Client: Which surface of the target does this nanobody cover? The target is the DNA binding domain-containing protein of the methylated-DNA-[protein]-cysteine S-methyltransferase type, from Dermabacteraceae.

Target sequence: MRMDDLTVERVLRTVEAIPPGRVAGYGQIGAIAGAGPRLVGRIMREWGSSVPWWRVTSHVGTVAPPLRARAFERWADEEITVRPDGGGCRMREAGADLDALREAANAAWADLPAPAADA

Starting binder: QVQLQESGGGLVQPGSSLRLSCAASGFTFRFAAMHWVRQAPGKGPEWVSSITDPKGKTNYATSVKGRFSISRDNPSKTLYLQMNSLRPEDSAVYYCARARGIPLGGDDLDGLYRGQGTQVTVSS

This is the structural model for those sequences.
């Protein structure tokens, strides 16, 4: 399945809306943006450098090992605590308010055309 | 195929201004974080500035902050660098660059798509 530019736009704007000091999982972002977690992951691999990618984790707050050094530098600036195993954060402590994130994402999408399938 | 073409360099006196442009094609420009990188003779590449989308957040190297301004025009797929108060140490080849994906490591410039560059020479 090809990546749809509107879906990419929604995912990237949802990630941009994650407040500093908070994180969201790939599946959580996908539920807001209308994409599965694997598609969110593909979008992040291709375009993630344009958004605060260090605020995106697995559903349990884990960051992929190659990204940890860079992400944890940004987490230090944003006061996100690395858990003792060194693999990520605790979602109970750092997870974003998902209702607030959905509202911010929908507001950020206001200028996007609606796809026919979504109308 | 990613294509980046820089223009606008030249020979100028200290204190002058120049505006560099970069025409991009072969990718969805508005999704990409864009960068300027420069390389002086006999030195390694130096990151100068970056701009993201959708909010256009900008960052600058300390050596250029306050003098240089990065901007982009997504409809025309063009990246700009406004360079004011130019100094002899700003002399370099300036490259427009697109990062591919999430950066791995600090100053990993090998993971960038770069153009051929445009020469900026600032001499008294």
């Amino acid at each position: 399945m090809r990546m749809d530019d509107l879906t990419v736009e929604r995912v990237l704007r949802t990630v941009e809306a994650i407040p500093p000091g908070r994180v969201a999982g790939y599946g959580q972002i996908g539920a807001i943006a209308g994409a599965g977690p694997r598609l969110v992951g593909r979008i992040m691999r291709e375009w993630g450098s344009s958004v605060p990618w260090w605020r995106v984790t697995s559903h349990v707050g884990t960051v992929a090992p190659p990204l940890r050094a860079r992400a944890f530098e940004r987490w230090a600036d944003e006061e996100i605590t690395v858990r003792p195993d060194g693999g990520g954060c605790r979602m109970r402590e750092a997870g974003a308010d998902l209702d607030a994130l959905r509202e911010a994402a929908n507001a950020a999408w206001a200028d996007l055309p609606a796809p026919a399938a979504d109308a | 195929q990613v294509q980046l073409q820089e223009s606008g360099g030249g020979l100028v006196q200290p204190g002058s201004s120049l505006r560099l442009s970069c025409a991009a094609s072969g990718f969805t420009f508005r999704f990409a974080a864009m960068h300027w990188v420069r390389q002086a003779p006999g030195k390694g590449p130096e990151w100068v500035s970056s701009i993201t989308d959708p909010k256009g957040k900008t960052n600058y190297a300390t050596s250029v902050k306050g003098r240089f301004s990065i901007s982009r025009d997504n409809p025309s797929k063009t990246l700009y660098l406004q360079m004011n108060s130019l100094r002899p140490e700003d002399s370099a080849v300036y490259y427009c660059a697109r990062a591919r994906g999430i950066p791995l490591g600090g100053d990993d410039l090998d993971g960038l798509y770069r153009g051929q560059g445009t020469q900026v020479t600032v001499s008294s």

Consultant: It covers a mostly helical surface. One target helix presents acidic D5, E9 and E16, nonpolar V8 and L12, and basic R13. Beside it lie the target's stretch from M44 to W53, including W47 and S50, and its L67 and R70. Numbering is sequential along each chain, without an antibody scheme. Every structure and outcome here is a computed prediction, not a laboratory measurement.

Client: Take the starting binder as the template, the best design so far. Does F31→N hurt its binding?

Consultant: Yes, it hurts predicted binding badly. In the template, F31 of CDR1 rests against target D5, V8, E9, L12 and W47, and its backbone hydrogen-bonds to target S50. Asparagine is small and polar, so it probably cannot replace that broad ring contact. This candidate has no reliable placement on the target, and F31 stays.

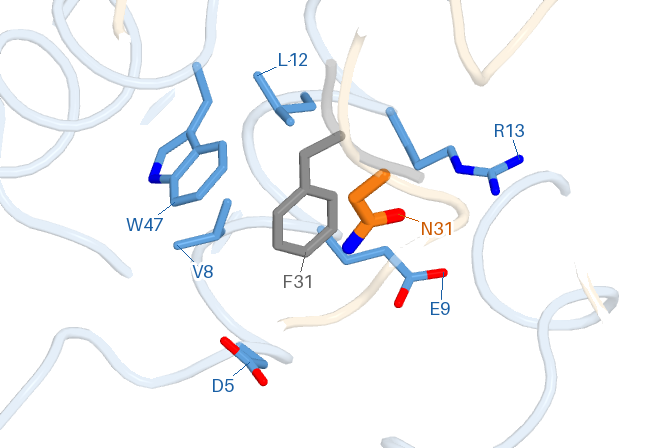
F31→N is shown with the old side chain in gray, the new one in orange, and target residues including V8, L12 and W47 in blue. The close-ups each come from a single predicted structure, whose polar contacts are dashed; the text follows the consensus of the predictions, so the two can differ.

Client: Is binding to the target diminished in the F31→H candidate?

Consultant: Yes, the prediction is greatly diminished binding, with no dependable bound arrangement. Histidine keeps a flat ring, but a smaller and more polar one. That suggests aromatic character alone is not enough beside target V8, L12 and W47.

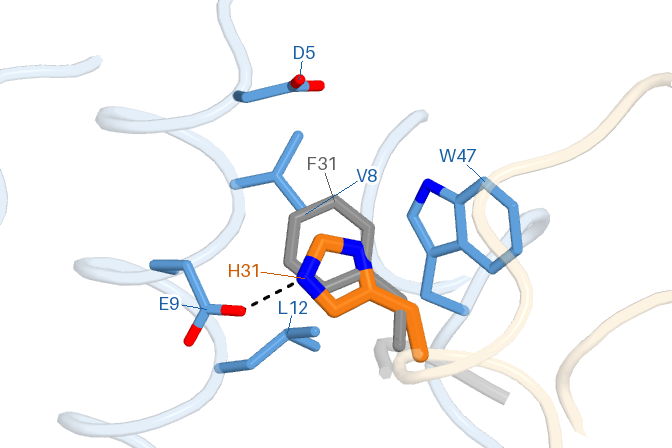
F31→H appears among target D5, V8, E9, L12 and W47.

Client: Would P103→G strengthen how the binder grips the target?

Consultant: Yes, it strengthens the modelled grip. The CDR3 proline lies against target S49 and R70, whereas glycine hydrogen-bonds to R70 through its backbone. Removing the proline ring may free the loop to reach that arrangement. The gain comes even though binder G101 loses its backbone bond to target S49, and binder L104 leaves target P66 and L67. This candidate becomes the template.

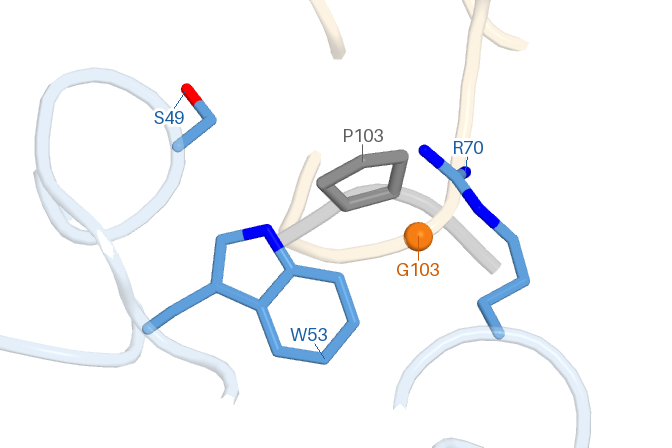
P103→G is drawn beside target S49, W53 and R70.

Client: Does F31→Y/I102→F/L112→Y hurt binding?

Consultant: Yes, computed binding suffers severely, and the binder cannot be placed with confidence. In the template, I102 of CDR3 nestles among target M44, G48, W53 and L67, while binder L112 makes no lasting contact. A phenyl ring might crowd the isoleucine's site, but binder F31 changes too, so this candidate alone cannot assign blame. None of these edits is kept.

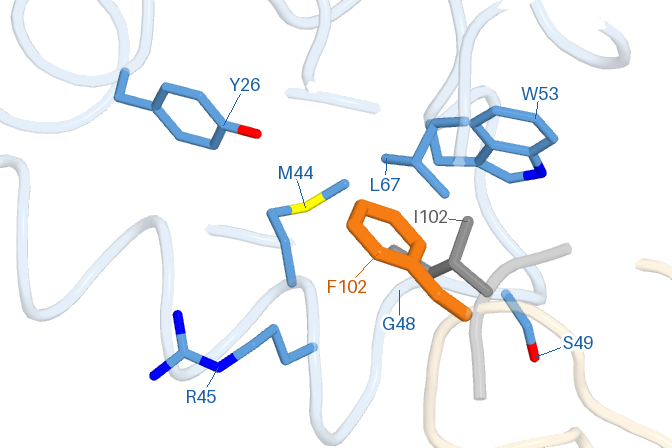
I102→F is shown with target residues including M44, G48, W53 and L67.

Client: Is binding diminished with F27→L/D53→F/I102→W?

Consultant: Yes, it is predicted to fall sharply. Beforehand, binder F27 leans on target W47, and binder D53 in CDR2 only grazes target S50. Afterward there is no trustworthy pose to inspect. Losing the ring at binder position 27 or forcing bulky tryptophan into position 102 could each matter, but the effects of the three edits cannot be separated. The template stands.

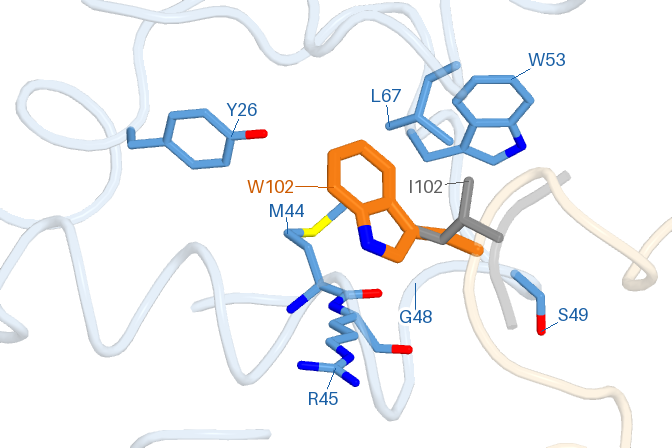
I102→W appears near target M44, G48, W53 and L67.

Client: Would F31→Y on its own strengthen the grip?

Consultant: No, the expected grip is far weaker, and no convincing complex emerges. Tyrosine adds only a hydroxyl, which may lack room or a hydrogen-bond partner where the ring meets target V8, L12 and W47. This edit could therefore account for the loss with F31→Y/I102→F/L112→Y, leaving its companions unjudged.

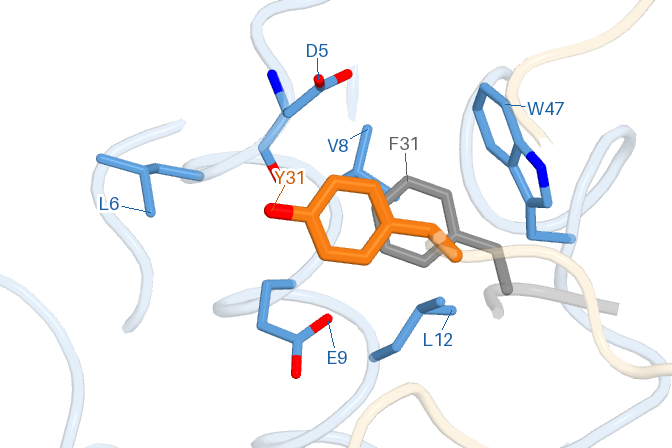
F31→Y is drawn with target D5, L6, V8, E9, L12 and W47.

Client: Does F31→P hurt the binder's binding?

Consultant: Yes, heavily, according to the prediction. Proline removes the aromatic surface and constrains a backbone that hydrogen-bonds to target S50 in the template. Either could contribute, though the candidate's placement is too uncertain to tell.

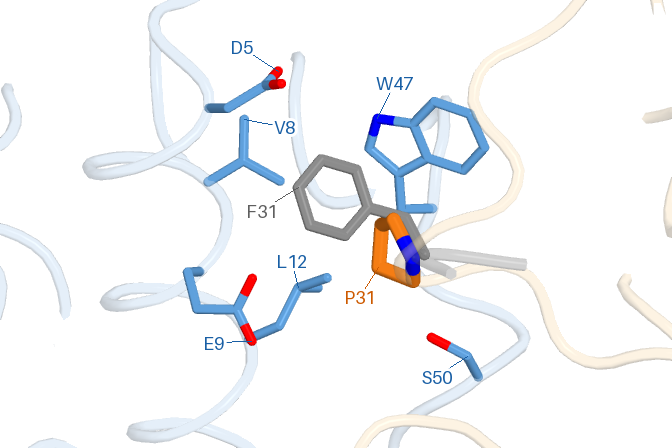
F31→P is laid onto the template's pose, near target V8, L12, W47 and S50.

Client: Is binding diminished in the L104→V candidate?

Consultant: No, predicted binding is enhanced. Leucine and the shorter, branched valine both merely brush target R70 from CDR3, and binder I102 loses its contact with target M44. The contacts do not explain the improvement. V104 joins G103 in the template.

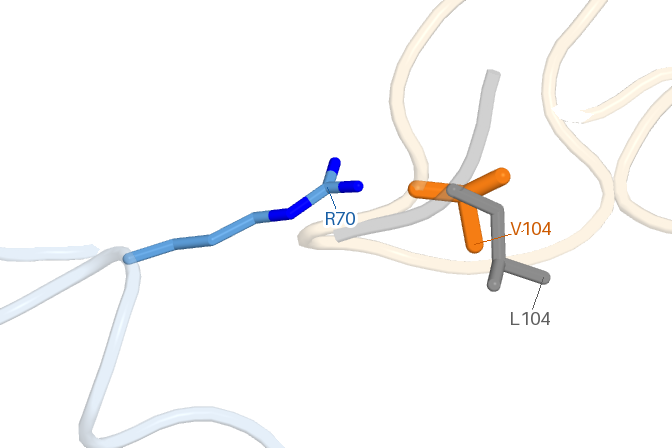
L104→V is shown beside target R70.

Client: Would R30→N/T52→Q/D53→R tighten the binder's hold?

Consultant: Yes, the computed hold is stronger. Binder position 30 gives up a salt bridge to target E9, and position 52 loses a glancing touch on target S50. The new binder R53, replacing an aspartate that hardly reaches S50, forms salt bridges with target E9 and E16 and lies along L12 and S50, although the target's positive R13 is close. The backbone bond to S50 also passes from binder F31 to A33.

Swapping a negative charge for a positive one beside these glutamates plausibly helps, but this candidate does not isolate that edit. All three enter the template.

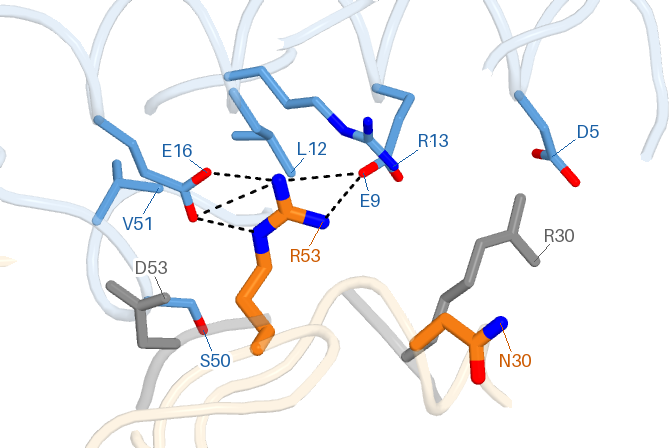
D53→R and R30→N appear with target residues including E9, L12, R13, E16 and S50.

Client: Does P54→Y hurt binding?

Consultant: No, modelled binding is essentially unchanged. The CDR2 proline has no consistent target contact. Tyrosine lies against target R13, hydrogen-bonds to it and also bonds to the backbone of target A108, while binder R53 loses contact with target S50. New hydrogen bonds must pay for displacing water, which may be why they bring no net benefit. The template keeps P54.

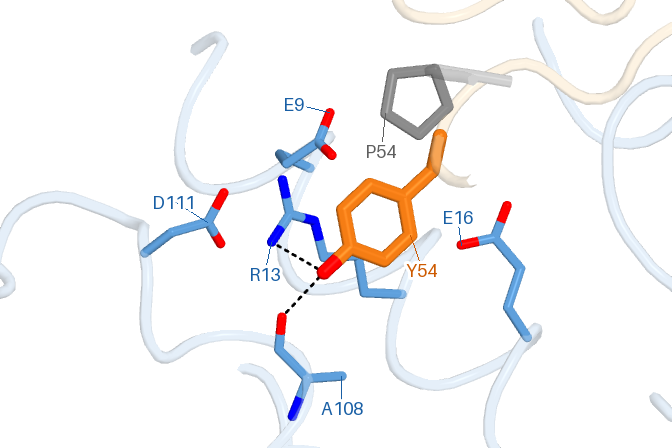
P54→Y is drawn with target E9, R13, E16, A108 and D111.

Client: Is binding to the target diminished with R53→F?

Consultant: Yes, it is predicted to be much diminished. Phenylalanine touches target E9, L12, R13, S50 and V51, and binder F31 regains its backbone bond to S50. However, the salt bridges to target E9 and E16 vanish. Filling the space seems a poor substitute for pairing the charges, so R53 stays.

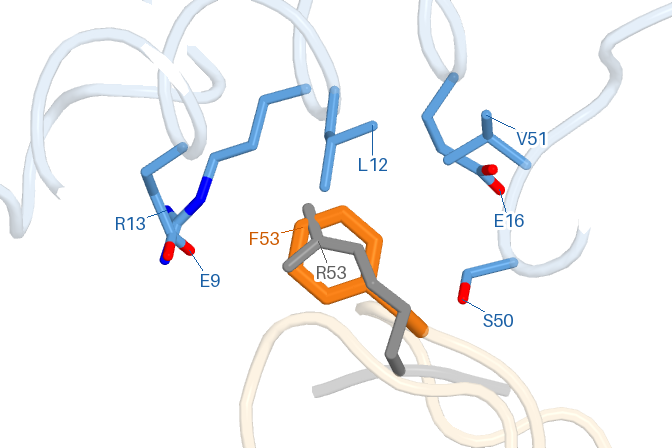
R53→F is shown among target E9, L12, R13, E16, S50 and V51.

Client: Would A33→S strengthen the grip?

Consultant: No, expected binding stays roughly where it is. This CDR1 alanine already touches target S50 and bonds to it through the binder backbone. Serine preserves that and adds a hydrogen bond to the backbone of S50, perhaps just replacing one its hydroxyl would make with water. The edit is not carried forward.

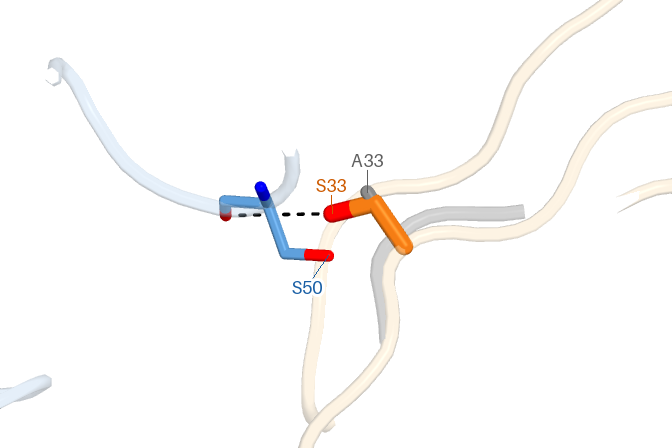
A33→S appears next to target S50.

Client: Does R53→G hurt binding?

Consultant: Yes, predicted binding is far worse. With no side chain, glycine gives up the links to target E9, E16 and L12, and instead makes a backbone-to-backbone hydrogen bond with target S50. The binder shifts, losing the bonds from its A33 to target S50 and from its R98 to the backbone of target E46. R53 may therefore also help hold the binder in position.

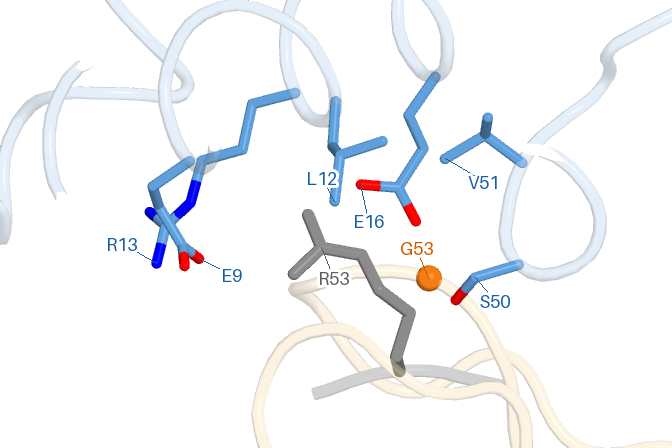
R53→G is drawn near target E9, L12, E16 and S50.

Client: Is binding diminished in the F31→V candidate?

Consultant: Yes, computed binding drops steeply, leaving no credible pose. Valine is nonpolar, but short and branched near the backbone. It probably cannot span the surface from target D5 to L12 and W47 as the template's ring does.

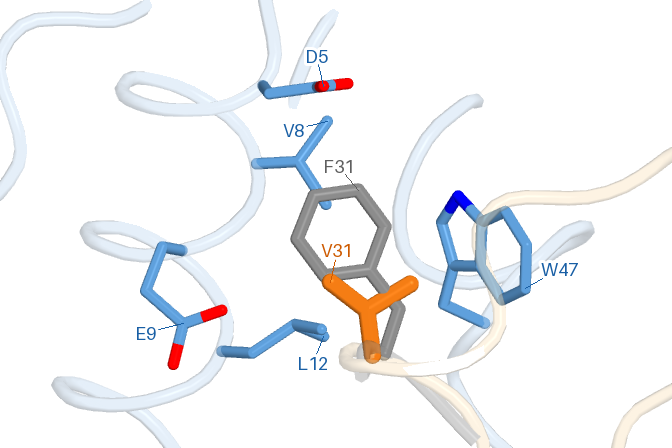
F31→V is shown with target D5, V8, E9, L12 and W47.

Client: Would F31→S give the binder a firmer grip?

Consultant: No, it greatly weakens the modelled grip. Serine hydrogen-bonds to target E9 and still meets W47, but loses target D5, V8 and L12. A polar bond apparently cannot repay the loss of so much buried surface.

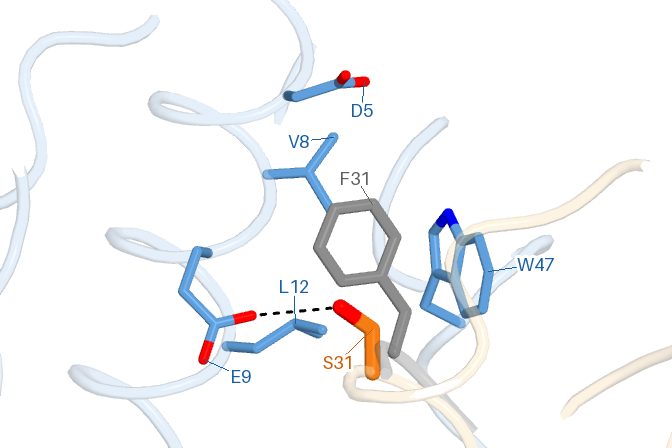
F31→S appears beside target D5, V8, E9, L12 and W47.

Client: Does R53→M hurt the binder's binding?

Consultant: Yes, the predicted damage is large, and the binder's position becomes uncertain. Methionine is long and flexible, resembling the stem of arginine, but has no charge to offer target E9 and E16. This again suggests that nonpolar contact is insufficient here.

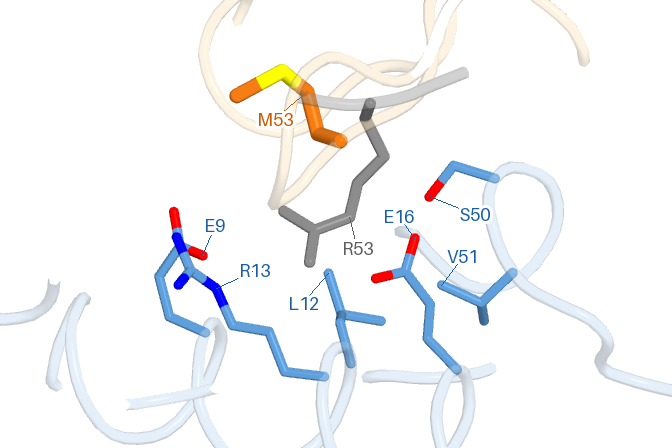
R53→M is drawn with target residues including E9, L12, R13 and E16.

Client: Is binding diminished with F31→L?

Consultant: Yes, it is expected to be far weaker. Leucine retains contact with target V8, E9 and W47 but misses D5 and L12. Even a sizeable nonpolar side chain seems unable to match the reach and flat face of phenylalanine.

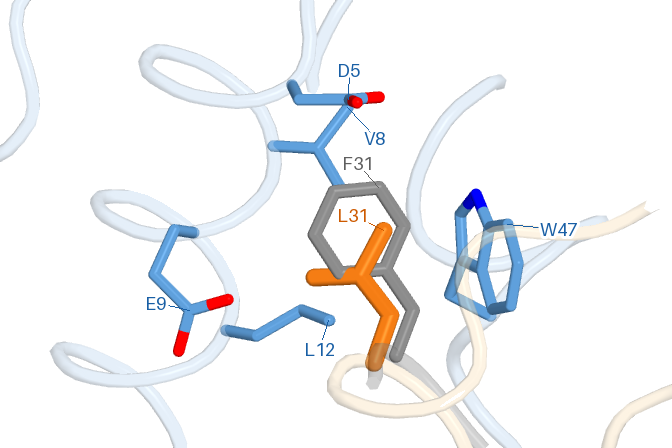
F31→L is shown among target D5, V8, E9, L12 and W47.

Client: Would R53→K strengthen how the binder grips the target?

Consultant: No, the computed grip is much weaker. Lysine keeps the salt bridge to target E9 and the contact with L12, but loses E16 while staying near the like charge of target R13. The backbone bond to target S50 moves from binder A33 back to F31. Arginine's longer, forked end probably spans the glutamates in a way that lysine's amino group cannot. The template is unchanged.

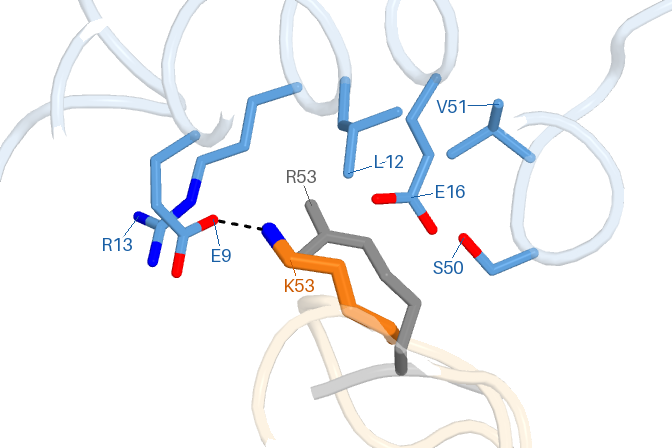
R53→K appears with target E9, L12, R13, E16, S50 and V51.

Client: Which candidate ranks best overall?

Consultant: The one carrying R30→N/T52→Q/D53→R/P103→G/L104→V. Its predicted binding is far better than the starting binder's, with moderate confidence in the modelled interface.

Its sequence: QVQLQESGGGLVQPGSSLRLSCAASGFTFNFAAMHWVRQAPGKGPEWVSSIQRPKGKTNYATSVKGRFSISRDNPSKTLYLQMNSLRPEDSAVYYCARARGIGVGGDDLDGLYRGQGTQVTVSS

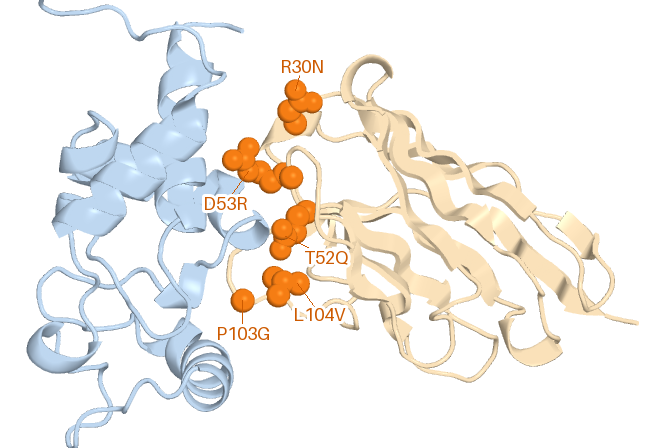
The whole final complex shows the target in pale blue and the binder in pale orange, with side chains that differ from the start as orange spheres.

Client: So what does this target want from a binder?

Consultant: The predictions favor phenylalanine at binder position 31, covering target V8, L12 and W47 and reaching D5 and E9. They disfavor every replacement tried, even tyrosine and leucine. At binder position 53 they favor arginine, bridging target E9 and E16. Phenylalanine, methionine, glycine and lysine all fare far worse, so both charge and shape appear to matter.

In CDR3 they favor glycine at 103, with its backbone bonded to target R70, and valine at 104, for reasons that remain unclear. The best design also keeps binder I102 against target M44, G48, W53 and L67, binder R98 paired with target E46, and binder F27 and T28 on target W47. Large aromatics at binder position 102 deserve caution, though they appear only alongside other edits. Alanine or serine serves at binder position 33, and extra hydrogen bonds there or at position 54 bring no clear predicted gain.